# Fitting a minibinder to a ribosomal protein acetyltransferase

How can a small helical protein grip a surface where oily aromatic rings lie among charged side chains and exposed backbone? Covering the rings sheds water favorably, but any polar group buried along the way needs a new partner. Here that surface belongs to the [ribosomal protein bS18]-alanine N-acetyltransferase of an Elusimicrobiota bacterium. All structures and binding effects below are computed, and none is measured in a laboratory.

Target sequence: MVKQKIEIKKVQLSFLDEIYEIEKENFKVCWSKEFIHFNIQLPEYIRKFYVAVDSENNKIVGYIICWVSGNFAHIYNISVKKEYQNCGIGSYLIKYLIEDLKKDGVTSVTLEVRKSNTKAIHLYKKYRFVEVKVLPKFYPDGEDAIYMMKEIS

Starting binder, 66 residues: DDETEKELFEDFKEILEAVAEGGGDSEESVLEMIEEIEARFADASENIQFLIRRFVRVIRLFLANQ

A model of the two together, with the target as the first chain:
């Protein structure tokens, strides 16, 4: 259970620096600030970009972004600030996104995840993502990705 | 943050908008734009090439599901 009051909000340009700090903290090959800015500027009909806000401290503590085309969506990134991990925020971001995608008529959602990231794989399976295939040497360090898919009915 | 990334992201936006608008005619145009990006950035850094590979994979998934 999330211990503090966490609100999900649409991304705003003013969140850029906080999102970038979370990205740098969590990823070996992290997005540039320019790429995050690019995604913020995309129109909402082709992307969903939400942040988790610790409303007591007015602090961005996680985010999720996906790209959308027709009835298909791809989660491009999800991340939670390390000190807030294991508090259910990742679950909340995924649940919020899936509910919003369902309202838009999306029926299929996919993602890639590092084969070694067993915690994230477990979380995605909890939300009924299934492993579809292995993508060999997908990441720059040579690690395989697992390609996963969820149907939204 | 260099000017190379900004040029790449403008191409990404154009492709994403084309795919989102749909229509059978757009697939061939999108695939041509992808080829141009891959050629233009063939000598780019590993991080840029990874970004392009992820993007292209997503675009191909979107096209396959139209």

The binder meets the target with its first and third helices. Each candidate mutates the parent, meaning the best design so far. Mutated residues always belong to the binder, and the residues they touch belong to the target.

## Glutamine in place of Phe9 and Glu17, tyrosine in place of Arg57, leucine in place of Phe62

On the first helix, Phe9 rests on the target's Glu34, Phe35 and Phe38, while Glu17 only grazes the surface. On the third, Arg57 forms a salt bridge with Glu112, and Phe62 spans Trp67 to Ser69 and Phe72 to His74. True or false: this candidate would outperform the parent?

Prediction: False, it would fall far behind.

Gln9 keeps only Phe35, Tyr57 loses the salt bridge, and Leu62 reaches just Ser69 and Phe72. Thinner packing and lost charge pairing could both contribute.

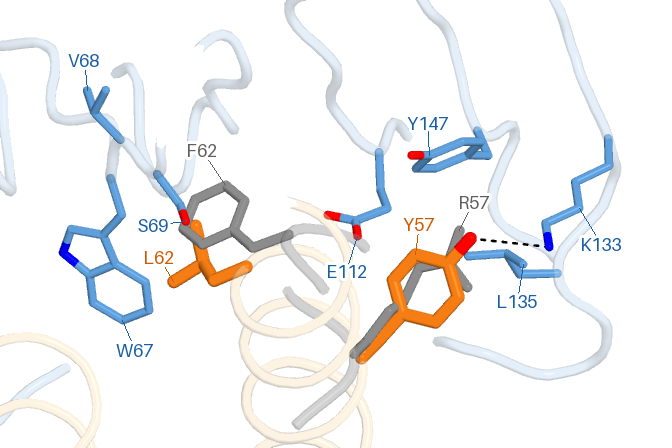
Leucine in place of Phe62 and tyrosine in place of Arg57 near the target's Trp67 and Glu112, with old side chains gray, new ones orange and target residues blue. Here and below, any dashes link polar atoms that lie close in one sampled model; the text follows the consensus of the predictions, so the two can differ.

## Aspartate in place of Glu46, phenylalanine in place of Leu51, asparagine in place of Val58, leucine in place of Phe62

Along the third helix, Glu46 touches the target's Pro140, Leu51 touches Phe35, Val58 sits against Trp67, His74 and Tyr76, and Phe62 also covers Trp67. Do these mutations affect binding?

Prediction: They seem to: binding weakens sharply.

Asp46 lets go, and Phe51 moves to Trp31. Asn58 hydrogen-bonds to His74, but both it and Leu62 leave Trp67. The new bond probably cannot repay the lost nonpolar contact.

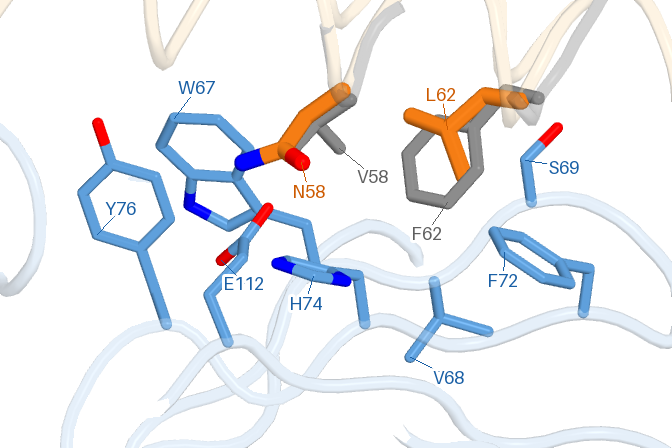
Leucine in place of Phe62 and asparagine in place of Val58, with the target's Trp67, His74 and Tyr76.

## Arginine in place of Lys6, methionine in place of Phe62

Lys6, on the first helix, has no lasting partner, whereas Phe62 lies across the target's strands. Is this pair positive, negative or null for affinity?

Prediction: Null, most likely.

Arg6 stays free. Met62 retains Trp67, Val68, Ser69 and Phe72, suggesting that a long, flexible nonpolar chain can stand in for the ring.

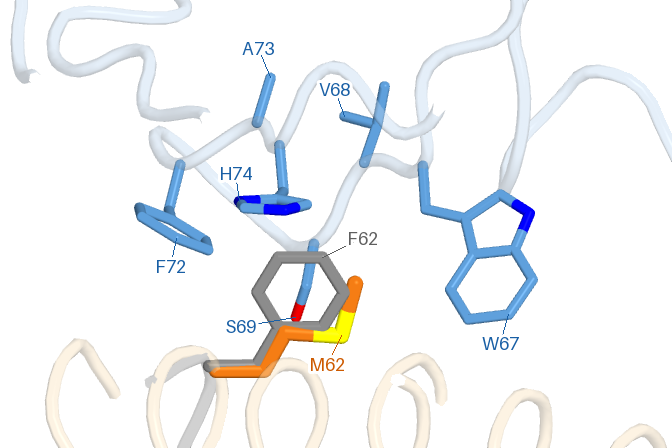
Methionine in place of Phe62, with the target's Trp67, Val68, Ser69 and Phe72.

## Tryptophan in place of Phe50, arginine in place of Phe62

Phe50, on the third helix, leans on the target's Phe138, Tyr139 and Pro140 loop, and Phe62 covers Trp67 and its neighbors. True or false: this candidate would bind better?

Prediction: False, it would underperform.

Trp50 adds Val29. Arg62 hydrogen-bonds to Ser69 but abandons Trp67, and the binder's Arg57 loses its salt bridge. A charge may suit this largely nonpolar patch poorly.

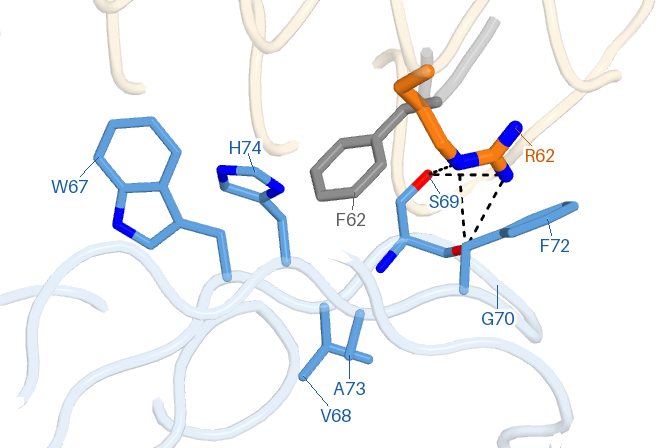
Arginine in place of Phe62, with the target's Trp67, Ser69 and Phe72.

## Tryptophan in place of Ala20, tyrosine in place of Phe62

Ala20, on the first helix, touches the target's Tyr45 and Ile46, while Phe62 lies between Trp67 and Phe72. Do the larger side chains affect binding?

Prediction: They seem to: binding weakens.

Trp20 trades Tyr45 for Leu42, and Tyr62 keeps only Ser69. The hydroxyl may be hard to accommodate, though the tryptophan could share responsibility.

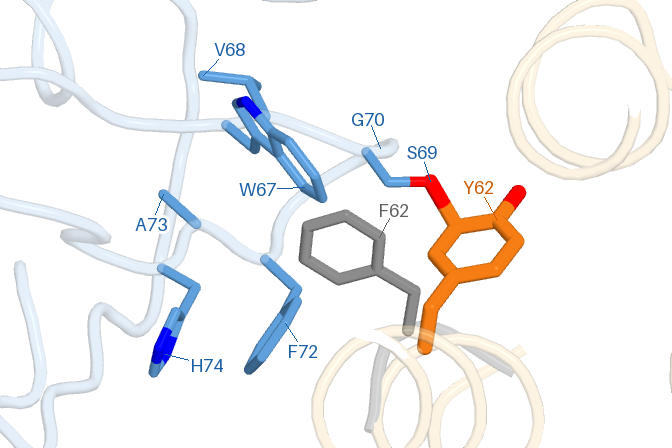
Tyrosine in place of Phe62, with the target's Trp67, Ser69 and Phe72.

## Threonine in place of Val19, valine in place of Arg57, tyrosine in place of Phe62, leucine in place of Asn65

Val19, on the first helix, brushes the target's Ser69. Arg57 pairs with Glu112, and Phe62 and nearby Asn65 share Phe72. Positive, negative or null for affinity?

Prediction: Strongly negative, most likely.

Thr19 and Tyr62 gain hydrogen bonds to Ser69. However, Val57 cannot form the salt bridge, Leu65 leaves Phe72, and the binder's Val58 and Tyr62 lose Trp67. These losses apparently outweigh the new bonds.

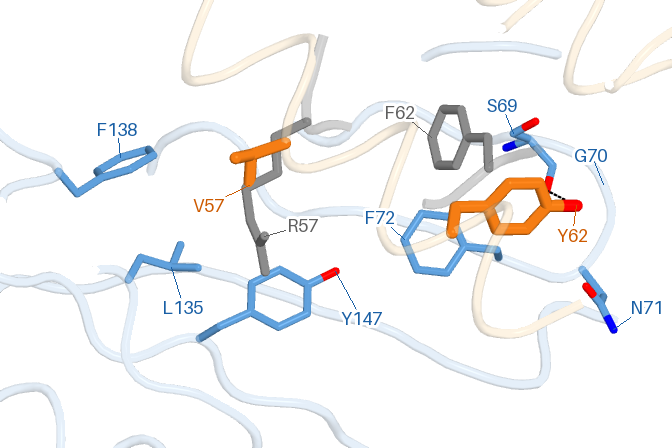
Tyrosine in place of Phe62 and valine in place of Arg57, with the target's Ser69, Phe72 and Phe138.

## Tyrosine in place of Asp1, leucine in place of Phe9, lysine in place of Leu51, glutamate in place of Leu61

Terminal Asp1 is free. Phe9 and Leu51 both touch the target's Phe35, and Leu61, on the third helix, meets Phe72 and Tyr147. True or false: this candidate would beat the parent?

Prediction: False, it would bind less well.

Tyr1 stays free, and Leu9 keeps the old partners. Lys51 shifts to Trp31, and Glu61 loses Phe72. Placing charges against aromatic surfaces is the likeliest cost.

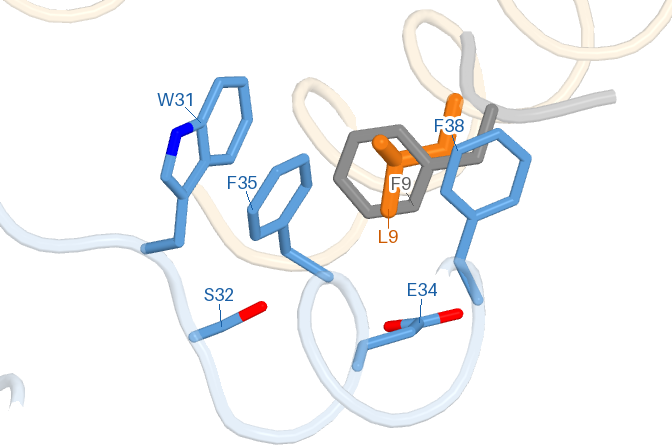
Leucine in place of Phe9, with the target's Glu34, Phe35 and Phe38.

## Tyrosine in place of Phe9, alanine in place of Asn65

Phe9 lies along the target helix bearing Glu34, Phe35 and Phe38, and Asn65 touches Phe72. Does this pair affect binding?

Prediction: It doesn't appear to.

Both replacements keep the same partners, so these positions seem to allow some variation.

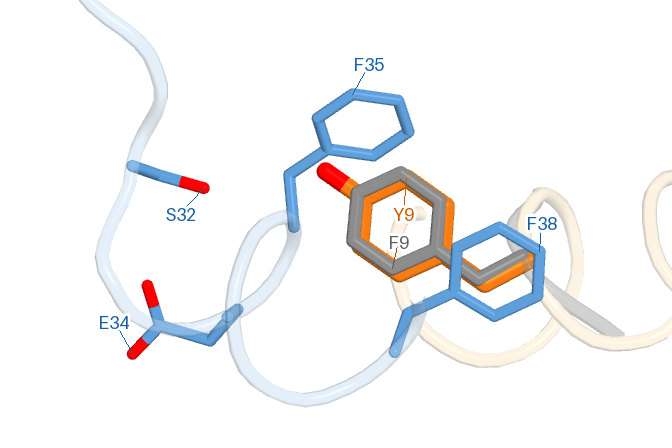
Tyrosine in place of Phe9, with the target's Glu34, Phe35 and Phe38.

## Glutamine in place of Leu16, aspartate in place of Phe50, tyrosine in place of Arg54, isoleucine in place of Phe62

Leu16, on the first helix, touches the target's Leu42 and Trp67. On the third, Phe50 covers Phe138 to Pro140, Arg54 bonds to Glu112 and the Tyr76 backbone, and Phe62 meets Trp67. How would you rate the effect on affinity?

Prediction: Very negative, most likely.

No reliable bound arrangement emerges, so new contacts cannot be read. Making two oily positions polar while removing a salt-bridging charge plausibly undermines the interface.

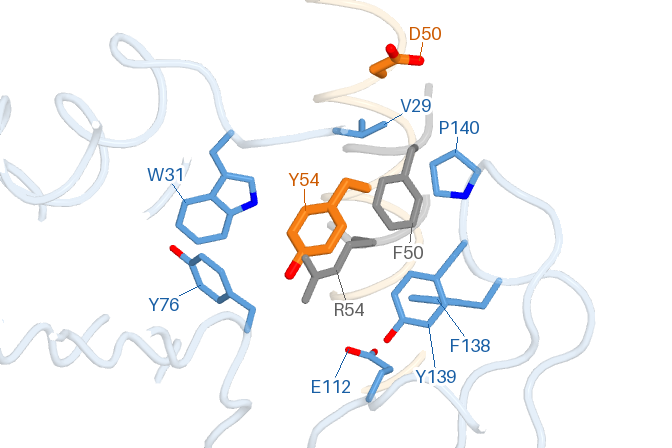
Tyrosine in place of Arg54 and aspartate in place of Phe50, with the target's Tyr76, Glu112 and Phe138.

## Lysine in place of Arg40, glutamine in place of Glu46

Arg40, on the second helix, has no regular partner, and Glu46 rests on the target's Pro140. True or false: this candidate would outperform the parent?

Prediction: False, the two would tie.

Lys40 remains free, while Gln46 adds a hydrogen bond to the Pro140 backbone. That bond may merely replace one with water.

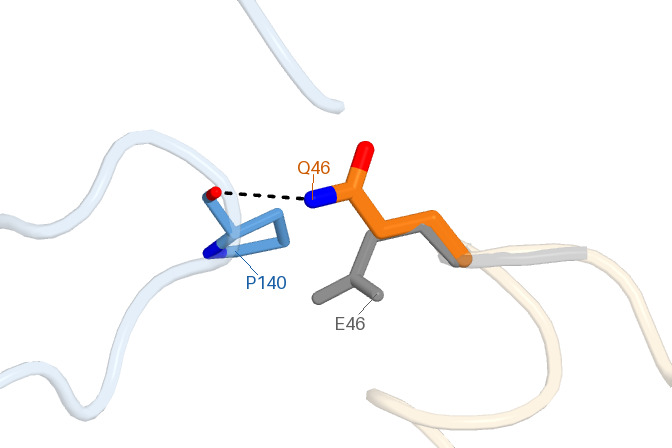
Glutamine in place of Glu46, with the target's Pro140.

## Methionine in place of Phe12, leucine in place of Lys13, tyrosine in place of Phe50, lysine in place of Arg54

On the first helix, Phe12 touches the target's Phe35 and Phe38, and Lys13 touches Phe38 and Leu42. Phe50 and Arg54 share Phe138, with Arg54 also pairing with Glu112. Does binding change?

Prediction: It doesn't appear to.

Met12 and Leu13 keep only Phe38. Tyr50 and Lys54 both add Trp31, and the salt bridge survives. Gains and losses may cancel.

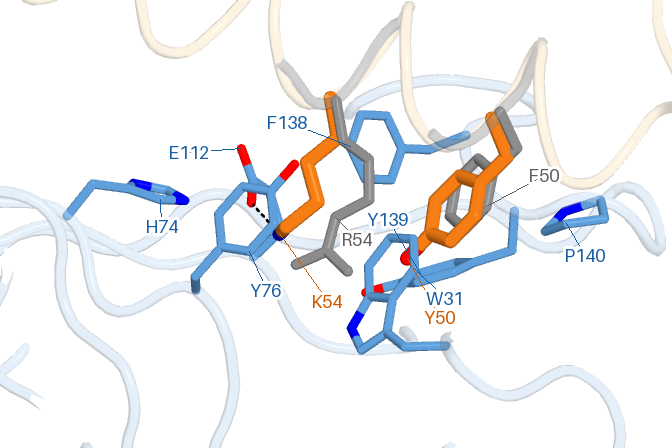
Lysine in place of Arg54 and tyrosine in place of Phe50, with the target's Trp31, Glu112 and Phe138.

## Leucine in place of Phe9, arginine in place of Lys13

Phe9 covers the target's Glu34, Phe35 and Phe38, while Lys13 reaches Phe38 and Leu42. Positive, negative or null for affinity?

Prediction: Null, most likely.

Leu9 preserves those contacts, and Arg13 keeps Phe38. This tie suggests that Leu9 was not the main problem when combined with Lys51 and Glu61.

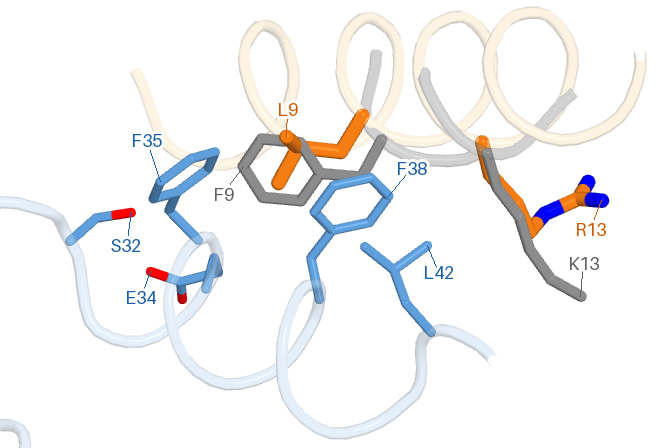
Leucine in place of Phe9 and arginine in place of Lys13, with the target's Phe35, Phe38 and Leu42.

## Arginine in place of Lys6, tyrosine in place of Asn47, lysine in place of Arg53 and Arg54

Lys6 is free. On the third helix, Asn47 grazes the target's Val29, Arg53 grazes Phe138, and Arg54 bonds to Glu112 and Tyr76. True or false: this candidate would outperform the parent?

Prediction: True, it would, and it becomes the new parent.

Tyr47 lies against Trp31 and hydrogen-bonds to the side chain and backbone of Ser32. Lys53 bonds to the Lys137 and Phe138 backbone, while Lys54 keeps the salt bridge and adds Trp31. Arg6 and Lys54 each appeared in ties, which points toward Tyr47 or Lys53, but neither is tested alone.

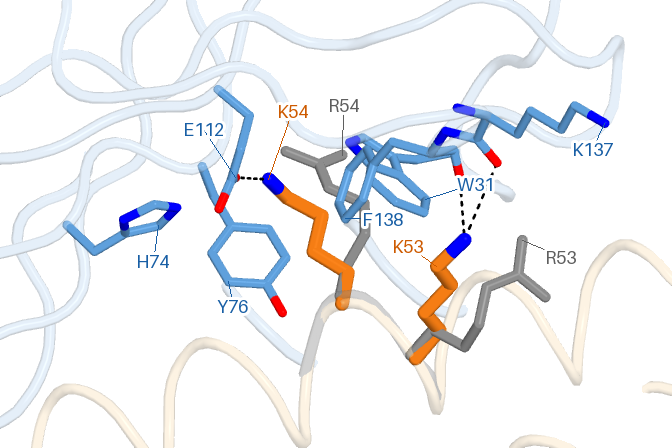
Lysine in place of Arg54 and Arg53, with the target's Trp31, Glu112, Lys137 and Phe138.

## Aspartate in place of Glu17, histidine in place of Arg57

Glu17 skims the target's Tyr45. Arg57 pairs with Glu112 and touches Leu135, Phe138 and Tyr147, but sits near the positive Lys133. Do these mutations affect binding?

Prediction: They seem to: binding improves, and both are carried forward.

Asp17 remains marginal. His57 hydrogen-bonds to Glu112 and keeps Phe138 and Tyr147. It may satisfy the acid while avoiding repulsion from Lys133, although the two mutations are not separated.

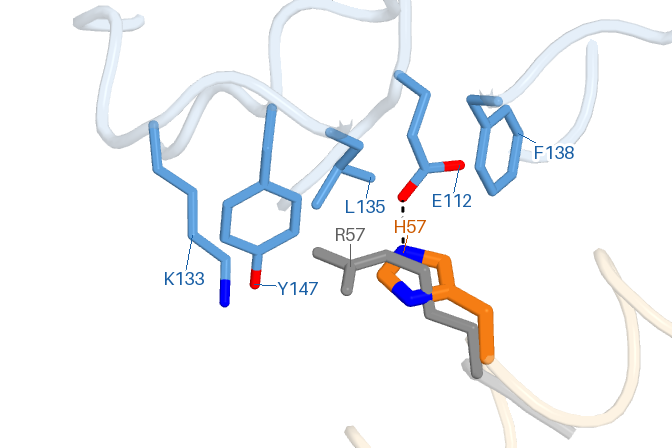
Histidine in place of Arg57, with the target's Glu112, Lys133, Phe138 and Tyr147.

## Tyrosine in place of Phe12, glutamate in place of Phe62

Phe12 rests on the target's Phe35 and Phe38, and Phe62 on Trp67, Val68, Ser69 and Phe72. Positive, negative or null for affinity?

Prediction: Sharply negative, most likely.

The binder shifts position. Tyr12 moves to Trp67 and hydrogen-bonds to Tyr76, while Glu62 keeps only Phe72. Added polarity at two oily sites probably disfavors the original fit.

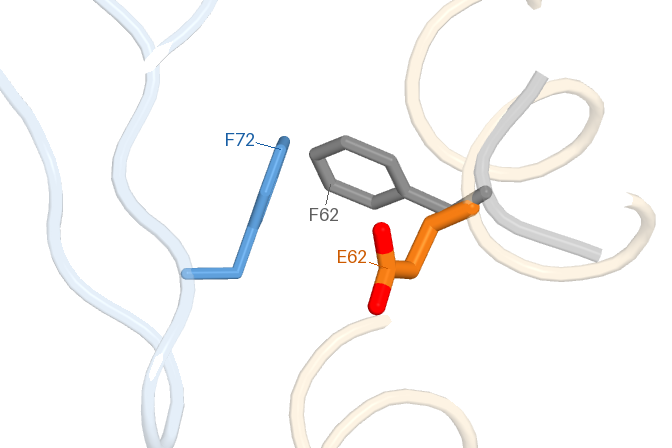
Glutamate in place of Phe62 near the target's Phe72, with the old binder laid onto the new pose.

## Phenylalanine in place of Leu16, tyrosine in place of Phe50, lysine in place of His57, alanine in place of Asn65

Leu16 touches the target's Phe38, Leu42, Ile46 and Trp67. Phe50 meets Trp31 and the Phe138 loop, His57 bonds to Glu112, and Asn65 touches Phe72. True or false: this candidate would beat the parent?

Prediction: False, it would trail by a wide margin.

Phe16 and Ala65 keep their partners, and Tyr50 adds Val29. Lys57 loses the bond to Glu112 and brings positive charge near Lys133. That may hurt, as might crowding by Phe16, but the contacts do not fully explain so large a drop.

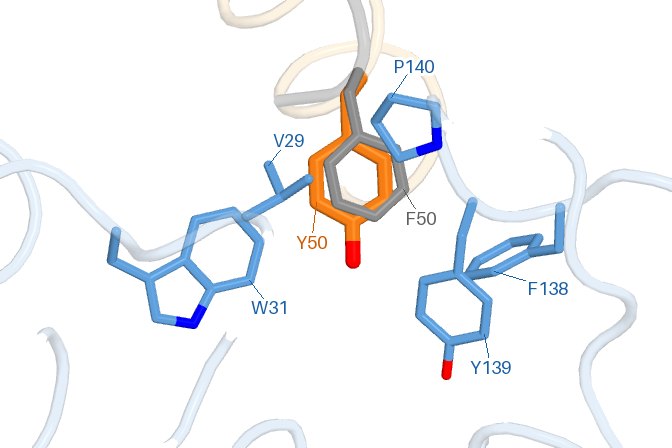
Tyrosine in place of Phe50, with the target's Val29, Trp31 and Phe138 to Pro140.

## What this target wants from a binder

The best design carries Arg6, Asp17, Tyr47, Lys53, Lys54 and His57. It is predicted to bind better than the start, with a confidently modelled interface.

Final sequence: DDETERELFEDFKEILDAVAEGGGDSEESVLEMIEEIEARFADASEYIQFLIKKFVHVIRLFLANQ

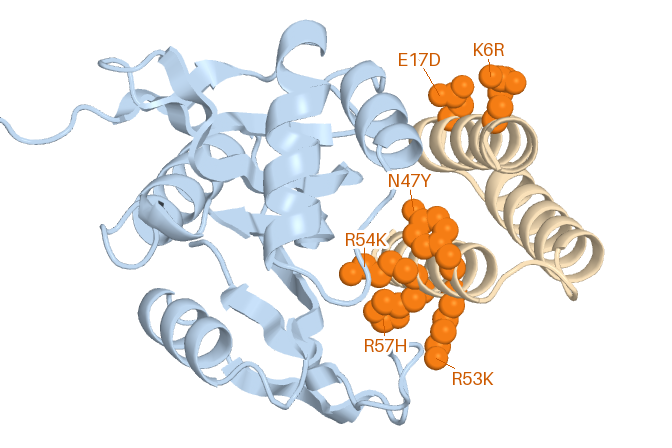
The final complex, with the target pale blue, the binder pale orange and side chains that differ from the start as orange spheres.

The predictions favor a largely nonpolar first-helix face, with binder positions 9, 12 and 16 covering the target's Phe35, Phe38 and Leu42. Position 9 accepts phenylalanine, tyrosine or leucine. On the third helix, they favor an aromatic ring at 50, nonpolar side chains at 51, 58 and 61, and phenylalanine or methionine at 62. Every modelled replacement at 62 that loses the target's Trp67 belongs to a weaker candidate.

Around that packing, the favored polar groups have specific partners: binder Tyr47 with the target's Ser32, Lys53 with the backbone of the Phe138 loop, and Lys54 and His57 with Glu112. Because the mutations come in groups, individual credit remains uncertain. Overall, the predictions argue against putting charges on the oily patches, leaving position 57 without a bond to Glu112, and trading broad nonpolar contact for an extra hydrogen bond.